# A nanobody against the helical face of a hemerythrin-like protein

The starting design is a nanobody that lays its CDR2 loop against the helices of a hemerythrin-like domain-containing protein from a Myxococcales bacterium. Every structure and outcome described here is predicted by a model, and none has been measured.

Target: MGEVRDRVLAMHRELRCELAEVQRWARGAAVAPAEVPELRARLRALLLDFRVVLDAEEELLAPVLLGLDDWGPLRVLELHEQHEVQRGLVESILVRAANMGSAHALTVETDRLMLGLFRQGEEGNLREALLHDDLVLVDQSSG

Starting design: EVQLVESGGGVVQPGGSLRLSCVASRITISDSPMAWYRQTPGNQRDWLATILVLLPDSYADSVKGRFTVSRDNAKNTVYLQMNSLRPEDTALYYCRDYDEDYWGQGTLVTVSS

Predicted starting complex, target first:
Amino acid sequence: MGEVRDRVLAMHRELRCELAEVQRWARGAAVAPAEVPELRARLRALLLDFRVVLDAEEELLAPVLLGLDDWGPLRVLELHEQHEVQRGLVESILVRAANMGSAHALTVETDRLMLGLFRQGEEGNLREALLHDDLVLVDQSSG
Amino acid sequence: EVQLVESGGGVVQPGGSLRLSCVASRITISDSPMAWYRQTPGNQRDWLATILVLLPDSYADSVKGRFTVSRDNAKNTVYLQMNSLRPEDTALYYCRDYDEDYWGQGTLVTVSS
């Protein structure tokens, strides 16, 4: 459990760091029009990496969750459903961002991705709460 | 159309080393997550290692410490360096592109005395 938890938390930390860098760039007051294609490409690369990370997380966590107690199948189902929401977000941003020509439009998309991955409004990050016993972010809302 | 061509396979003794290459055309590998898999007859393909664009590489536990992935962007090539080879590493080795989800034809590695 601890080894898998550490691997998943490390993947999330790296993803958050890279997304934060893209977010800071996109929000920059002086993003020149010539920089927009590079910003778009960086966001696309991050989304492609995230797609791979979501698949890897599901493979790493499912056997561990199944082994915890008799509720394992429900825990795996909840993980899968949460990952399906995140996959939907990733795919929608990939489609919308493909031909965006403005830093402002890309900023909206990077903000949406940050919220969906790490600050998911009322849903919280249940996956991290299940894996890290000192996380304070617990989903307290059902709606 | 994307094309991935693996090479570098061959026959090697246990404990030996090989370096596999995956040359890509019609994609720029620096923009795409890539992976190596292997397959033995009658079995599904096994994931070995992933080389991501922005995030750190990852490895299956069975090869961690023995196999290393890398890329050479100038040659549009991804490598799999295999050290301390064992008979159970005998397989057909494939590279995969995650952007468009293409696979190569595979290159055969045989580890035997």

Residues are numbered sequentially along each chain, not by an antibody scheme. The binder's Val53, Leu54 and Leu55 hydrogen-bond through their backbone to target Asp49. Its Pro33 (CDR1), Leu52 (CDR2) and Tyr98 (CDR3) gather around target Val52. Salt bridges join binder Asp61 to target Arg7 and binder Asp99 to target Arg44.

Each step mutates the binder and is judged against the parent sequence, the best design up to that point.

## The CDR2 loop and its neighbors

Step 1 changes valine 53 to lysine, and the calculation disfavors it. Like valine, lysine rests on target Ala45 and keeps the backbone bond to Asp49, while binder Trp47 even gains contact with target Ala56, Glu59 and Leu60. These contacts do not explain the loss.

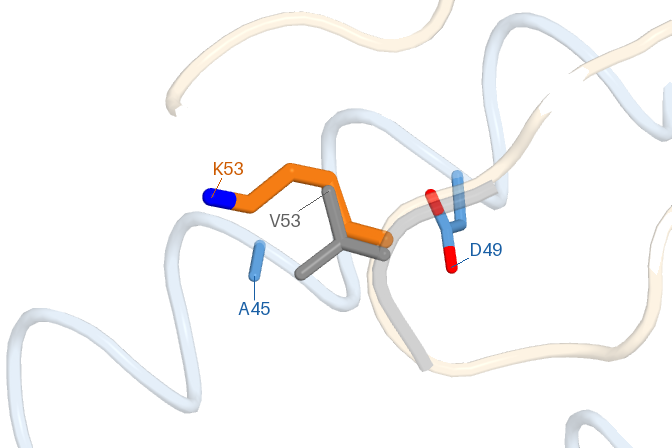
Valine 53 to lysine near target Ala45 and Asp49, with the old side chain gray, the new one orange and target residues blue. The close-ups each come from a single predicted structure, whose polar contacts are dashed; the text follows the consensus of the predictions, so the two can differ.

Step 2 pairs leucine 54 to valine with leucine 55 to asparagine, a combination expected to hurt badly. The shorter Val54 no longer reaches target Arg42. Asn55 adds a hydrogen bond to target Asp49 and still touches Leu15, but gives up leucine's packing against Glu14, Glu18 and Asp49. Lost nonpolar surface is a plausible cause, though neither mutation is tested alone.

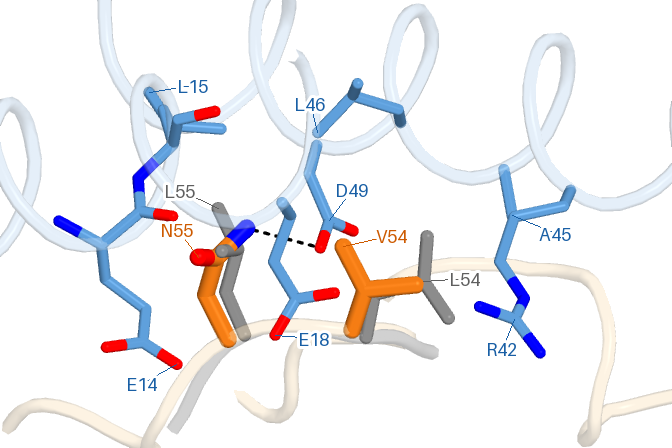
Leucine 54 to valine and leucine 55 to asparagine, among target Glu14, Leu15, Glu18, Arg42 and Asp49.

In step 3, leucine 54 to phenylalanine and, in CDR3, tyrosine 98 to lysine are together disfavored. Phe54 keeps leucine's partners, and Lys98 stays on target Val52 while gaining a backbone bond to Arg51. Binder Leu55, however, loses its packing against target Glu18 and Asp49. The larger ring may disturb its neighbor, or the missing tyrosine may matter; the effects cannot be separated.

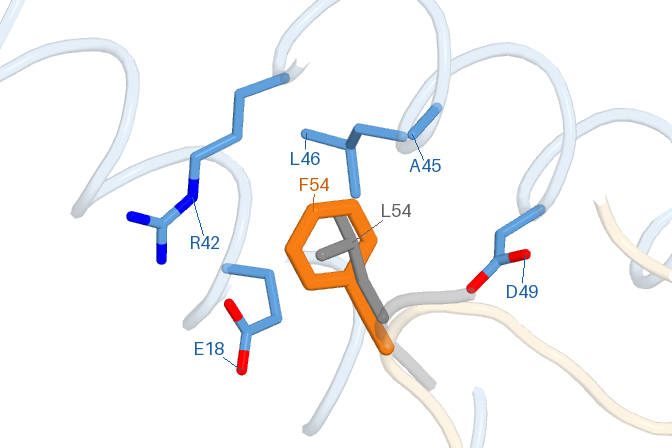
Leucine 54 to phenylalanine, with target Glu18, Arg42, Ala45, Leu46 and Asp49.

Step 4, leucine 55 to arginine, is strongly disfavored by the calculation. Leucine lies against target Glu14, Leu15, Glu18 and Asp49, whereas the arginine variant cannot be placed reliably. An acidic neighborhood might seem to invite a positive charge, but glutamates also offer hydrocarbon stems, and a compact nonpolar side chain probably fits among them better.

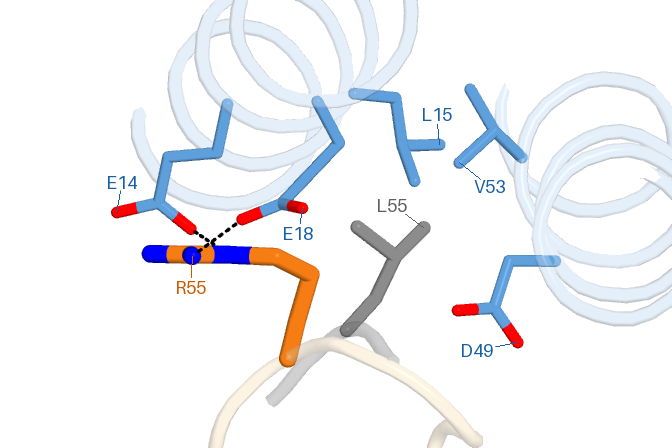
Leucine 55 to arginine, beside target Glu14, Leu15, Glu18 and Asp49.

Mutating leucine 52 to arginine in step 5 is expected to hurt greatly. The leucine sits against target Asp49 and Val52; with arginine, the model finds no trustworthy arrangement of the complex. The site may be unable to accommodate so long a charged group.

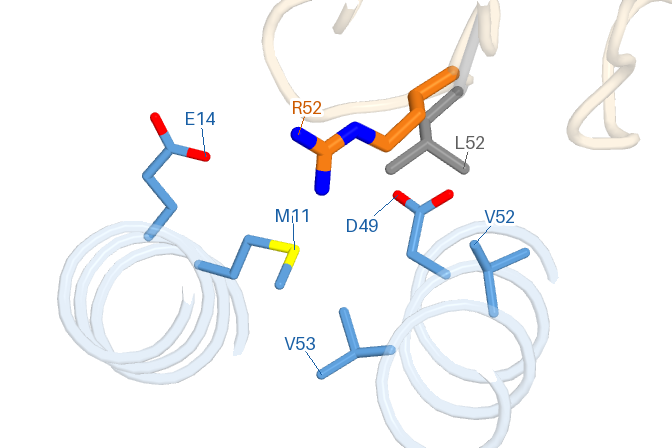
Leucine 52 to arginine, with target Met11, Glu14, Asp49, Val52 and Val53.

Step 6 combines proline 33 to aspartate with valine 53 to tyrosine, and the calculation disfavors the pair heavily. In the parent sequence, Pro33 covers target Leu48 and Val52, and binder Val53 meets target Ala45. The variant's placement is too uncertain to assign contacts. A charge on a nonpolar patch, a bulky ring in place of valine, or both could be responsible.

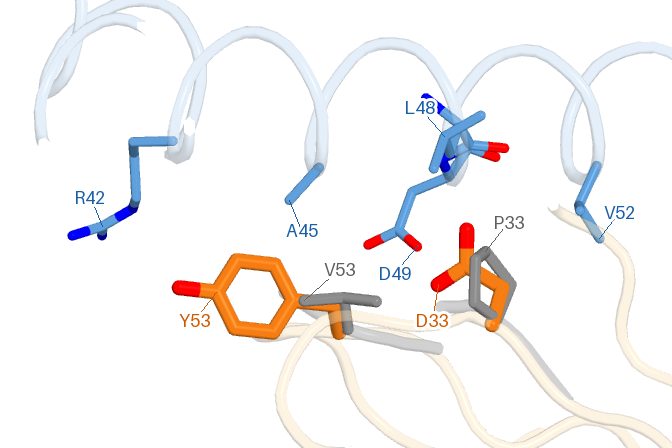
Proline 33 to aspartate and valine 53 to tyrosine, laid onto the earlier design's pose near target Ala45, Leu48, Asp49 and Val52.

With leucine 52 to glutamine, step 7 leaves the prediction essentially unchanged. Glutamine preserves the packing against target Asp49 and Val52 and adds a hydrogen bond to the backbone of Asp49. Polarity is therefore tolerated here, which suggests that arginine's difficulty is its charge or length. The starting design remains the parent sequence.

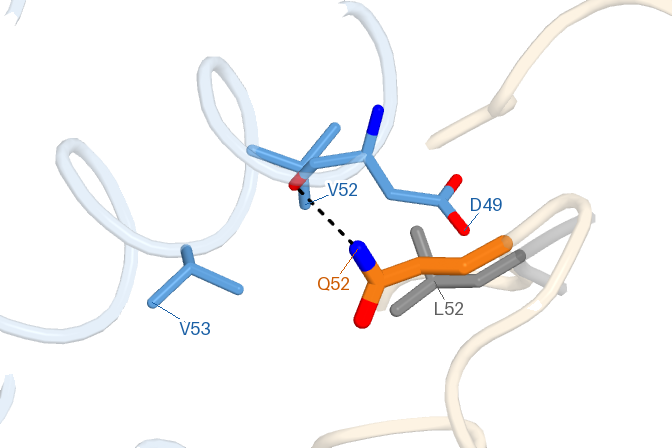
Leucine 52 to glutamine, next to target Asp49, Val52 and Val53.

## The flanks of CDR2 and the CDR3 contact

Step 8 takes proline 56 to serine in CDR2 and is favored by the calculation. Proline simply leans on target Glu14, whereas serine hydrogen-bonds to it through both side chain and backbone. Proline has neither a hydroxyl nor an amide hydrogen to offer a carboxylate, so the new donors likely explain the gain. Ser56 joins the parent sequence.

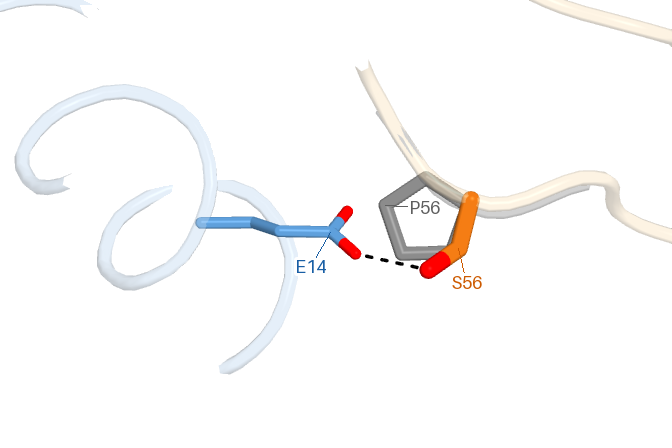
Proline 56 to serine, beside target Glu14.

Tyrosine 98 to valine, step 9, is expected to hurt. Valine still touches target Val52 but lacks the backbone bond to Arg51 that tyrosine makes in the current parent sequence. Binder Asp99 also switches its salt bridge from target Arg44 to Arg51. The aromatic side chain may help to position CDR3, an idea consistent with step 3, and it is retained.

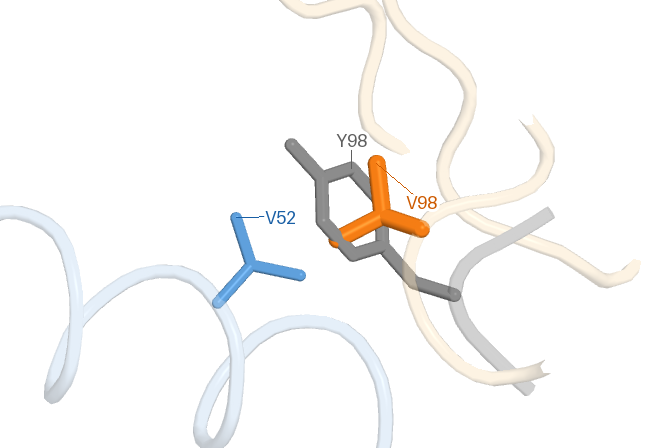
Tyrosine 98 to valine, with target Val52.

Step 10 mutates threonine 50 to tyrosine at the start of CDR2, and this is expected to help. Threonine only grazes target Val52, while the ring settles against both Val52 and Ala56, apparently covering nonpolar surface that was beyond reach. Elsewhere, binder Trp47 meets target Glu59, binder Tyr98 meets target Arg51, and binder Arg96 forms a salt bridge with target Asp55. Tyr50 is carried forward.

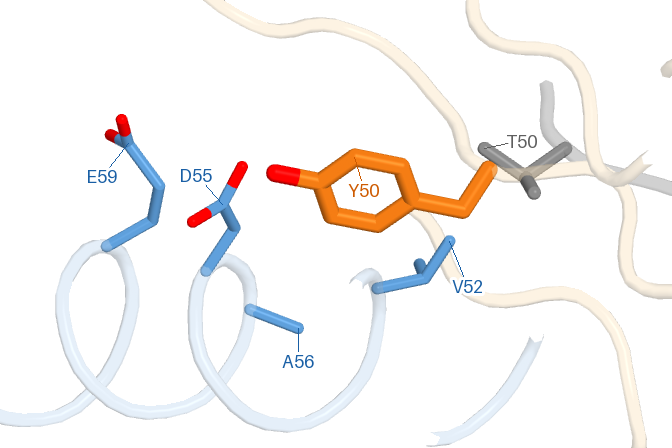
Threonine 50 to tyrosine, near target Val52, Asp55, Ala56 and Glu59.

Step 11 introduces valine 53 to isoleucine and serine 58 to isoleucine, both in CDR2, and the calculation favors the result. Ile53 keeps valine's contacts and extends to target Leu48. Where Ser58 merely brushes target Arg7, Ile58 lies against Met11 and Ala56 of the target. Binder Pro33 loses contact with target Asp49. Added hydrophobic packing probably accounts for the gain, although the credit cannot be divided. Both mutations enter the parent sequence.

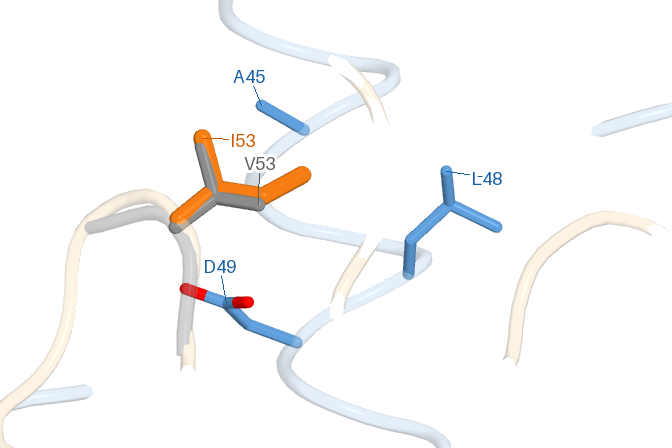
Valine 53 to isoleucine, with target Ala45, Leu48 and Asp49.

## The tip of CDR2

In step 12, isoleucine 53 to leucine makes no appreciable difference to the prediction. Both isomers touch target Ala45 and Leu48 and keep the backbone bond to Asp49, so the position of the branch seems unimportant. Isoleucine stays.

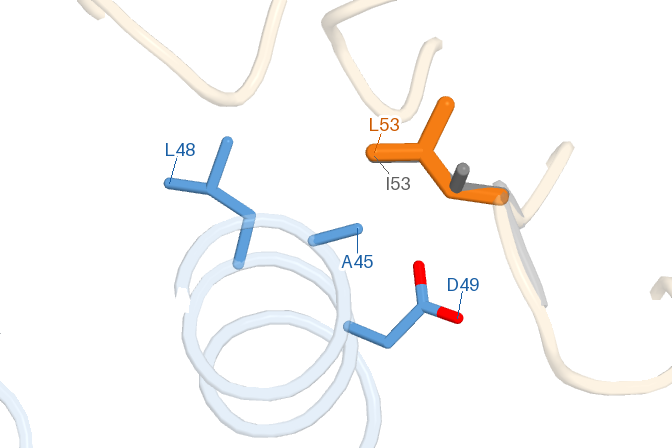
Isoleucine 53 to leucine, beside target Ala45, Leu48 and Asp49.

Step 13, leucine 54 to asparagine, is neither favored nor disfavored. Asparagine gives up the packing against target Glu18, Arg42, Ala45 and Leu46 but retains the backbone bond to Asp49, which binder Ile53 now also leans against. The main chain may matter more here than the side chain, and in hindsight this points toward position 55 as the larger problem in step 2. The parent sequence keeps Leu54.

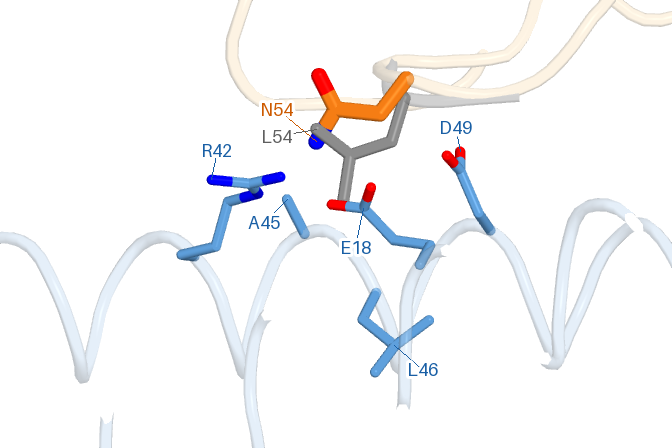
Leucine 54 to asparagine, among target Glu18, Arg42, Ala45, Leu46 and Asp49.

## The CDR1 rim

Step 14 changes aspartate 31 to threonine, with a neutral result. Aspartate only skims target Leu48, and threonine is similarly marginal beside target Arg44 and Leu48. Neither seems engaged enough to matter, and the mutation is not kept.

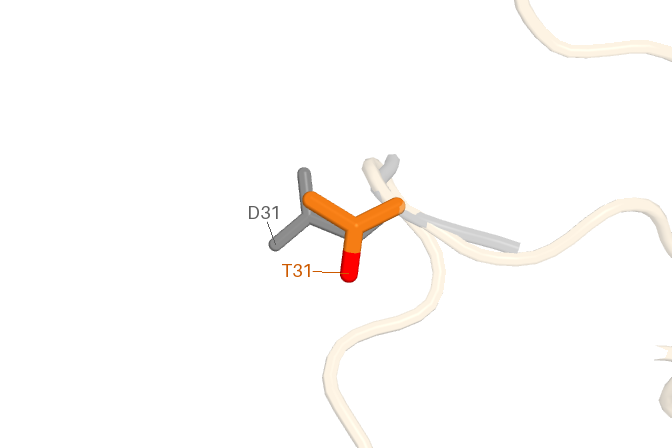
Aspartate 31 to threonine, with no target residue near enough to draw.

Aspartate 31 to asparagine, in step 15, is expected neither to help nor to hurt. The charge disappears while the glancing contact with target Leu48 persists, as befits a peripheral position. Asp31 remains.

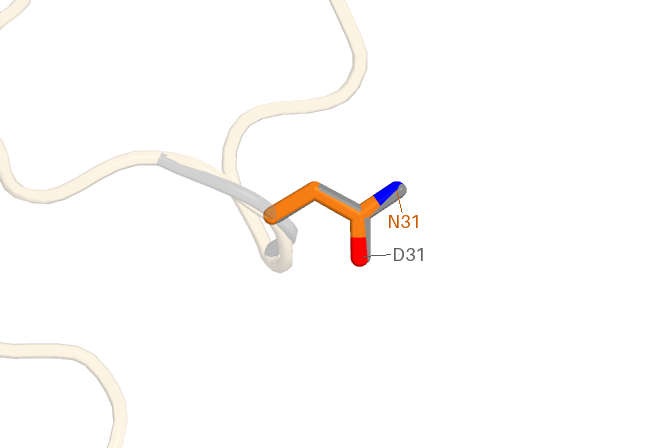
Aspartate 31 to asparagine, with the target's residues too distant to be drawn.

## The interface as a whole

The best design is that of step 11, which the calculation favors strongly over the start and places on the target with confidence. It carries threonine 50 to tyrosine, valine 53 to isoleucine, proline 56 to serine and serine 58 to isoleucine.

Final design: EVQLVESGGGVVQPGGSLRLSCVASRITISDSPMAWYRQTPGNQRDWLAYILILLSDIYADSVKGRFTVSRDNAKNTVYLQMNSLRPEDTALYYCRDYDEDYWGQGTLVTVSS

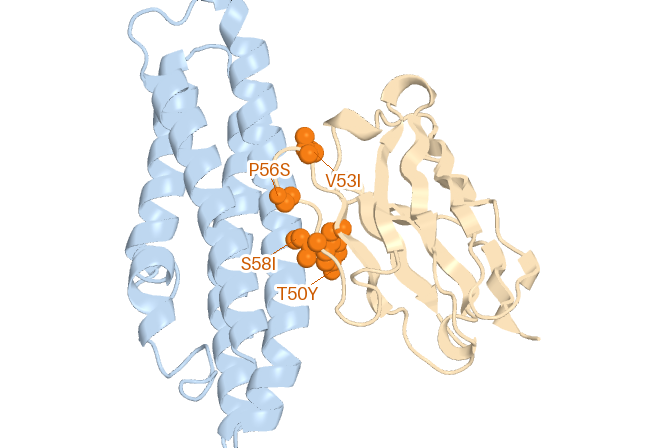
The final complex, with the target pale blue, the binder pale orange and the side chains that differ from the start as orange spheres.

The predictions favor a binder whose CDR2 backbone, at positions 53 to 55, hydrogen-bonds to target Asp49, with leucine at 55 and a hydrogen-bond donor such as serine at 56 facing target Glu14. Around this center they favor covering the target's nonpolar surface. In the binder, that means tyrosine at 50 over target Val52 and Ala56 and, tested as a pair, aliphatic residues at 53 and 58 reaching target Leu48 and Met11. The favored design also retains Pro33 and Tyr98, along with the salt bridges from its Asp61 and Asp99.

Binder position 31 accepts threonine or asparagine, 52 accepts glutamine, and 54 accepts asparagine, all without predicted gain. The calculations argue against long positive side chains at 52, 53 and 55, despite the target's nearby acids, and against shrinking Tyr98 to valine. Aspartate at 33, tyrosine at 53 and asparagine at 55 also call for caution, though each is disfavored only as part of a pair.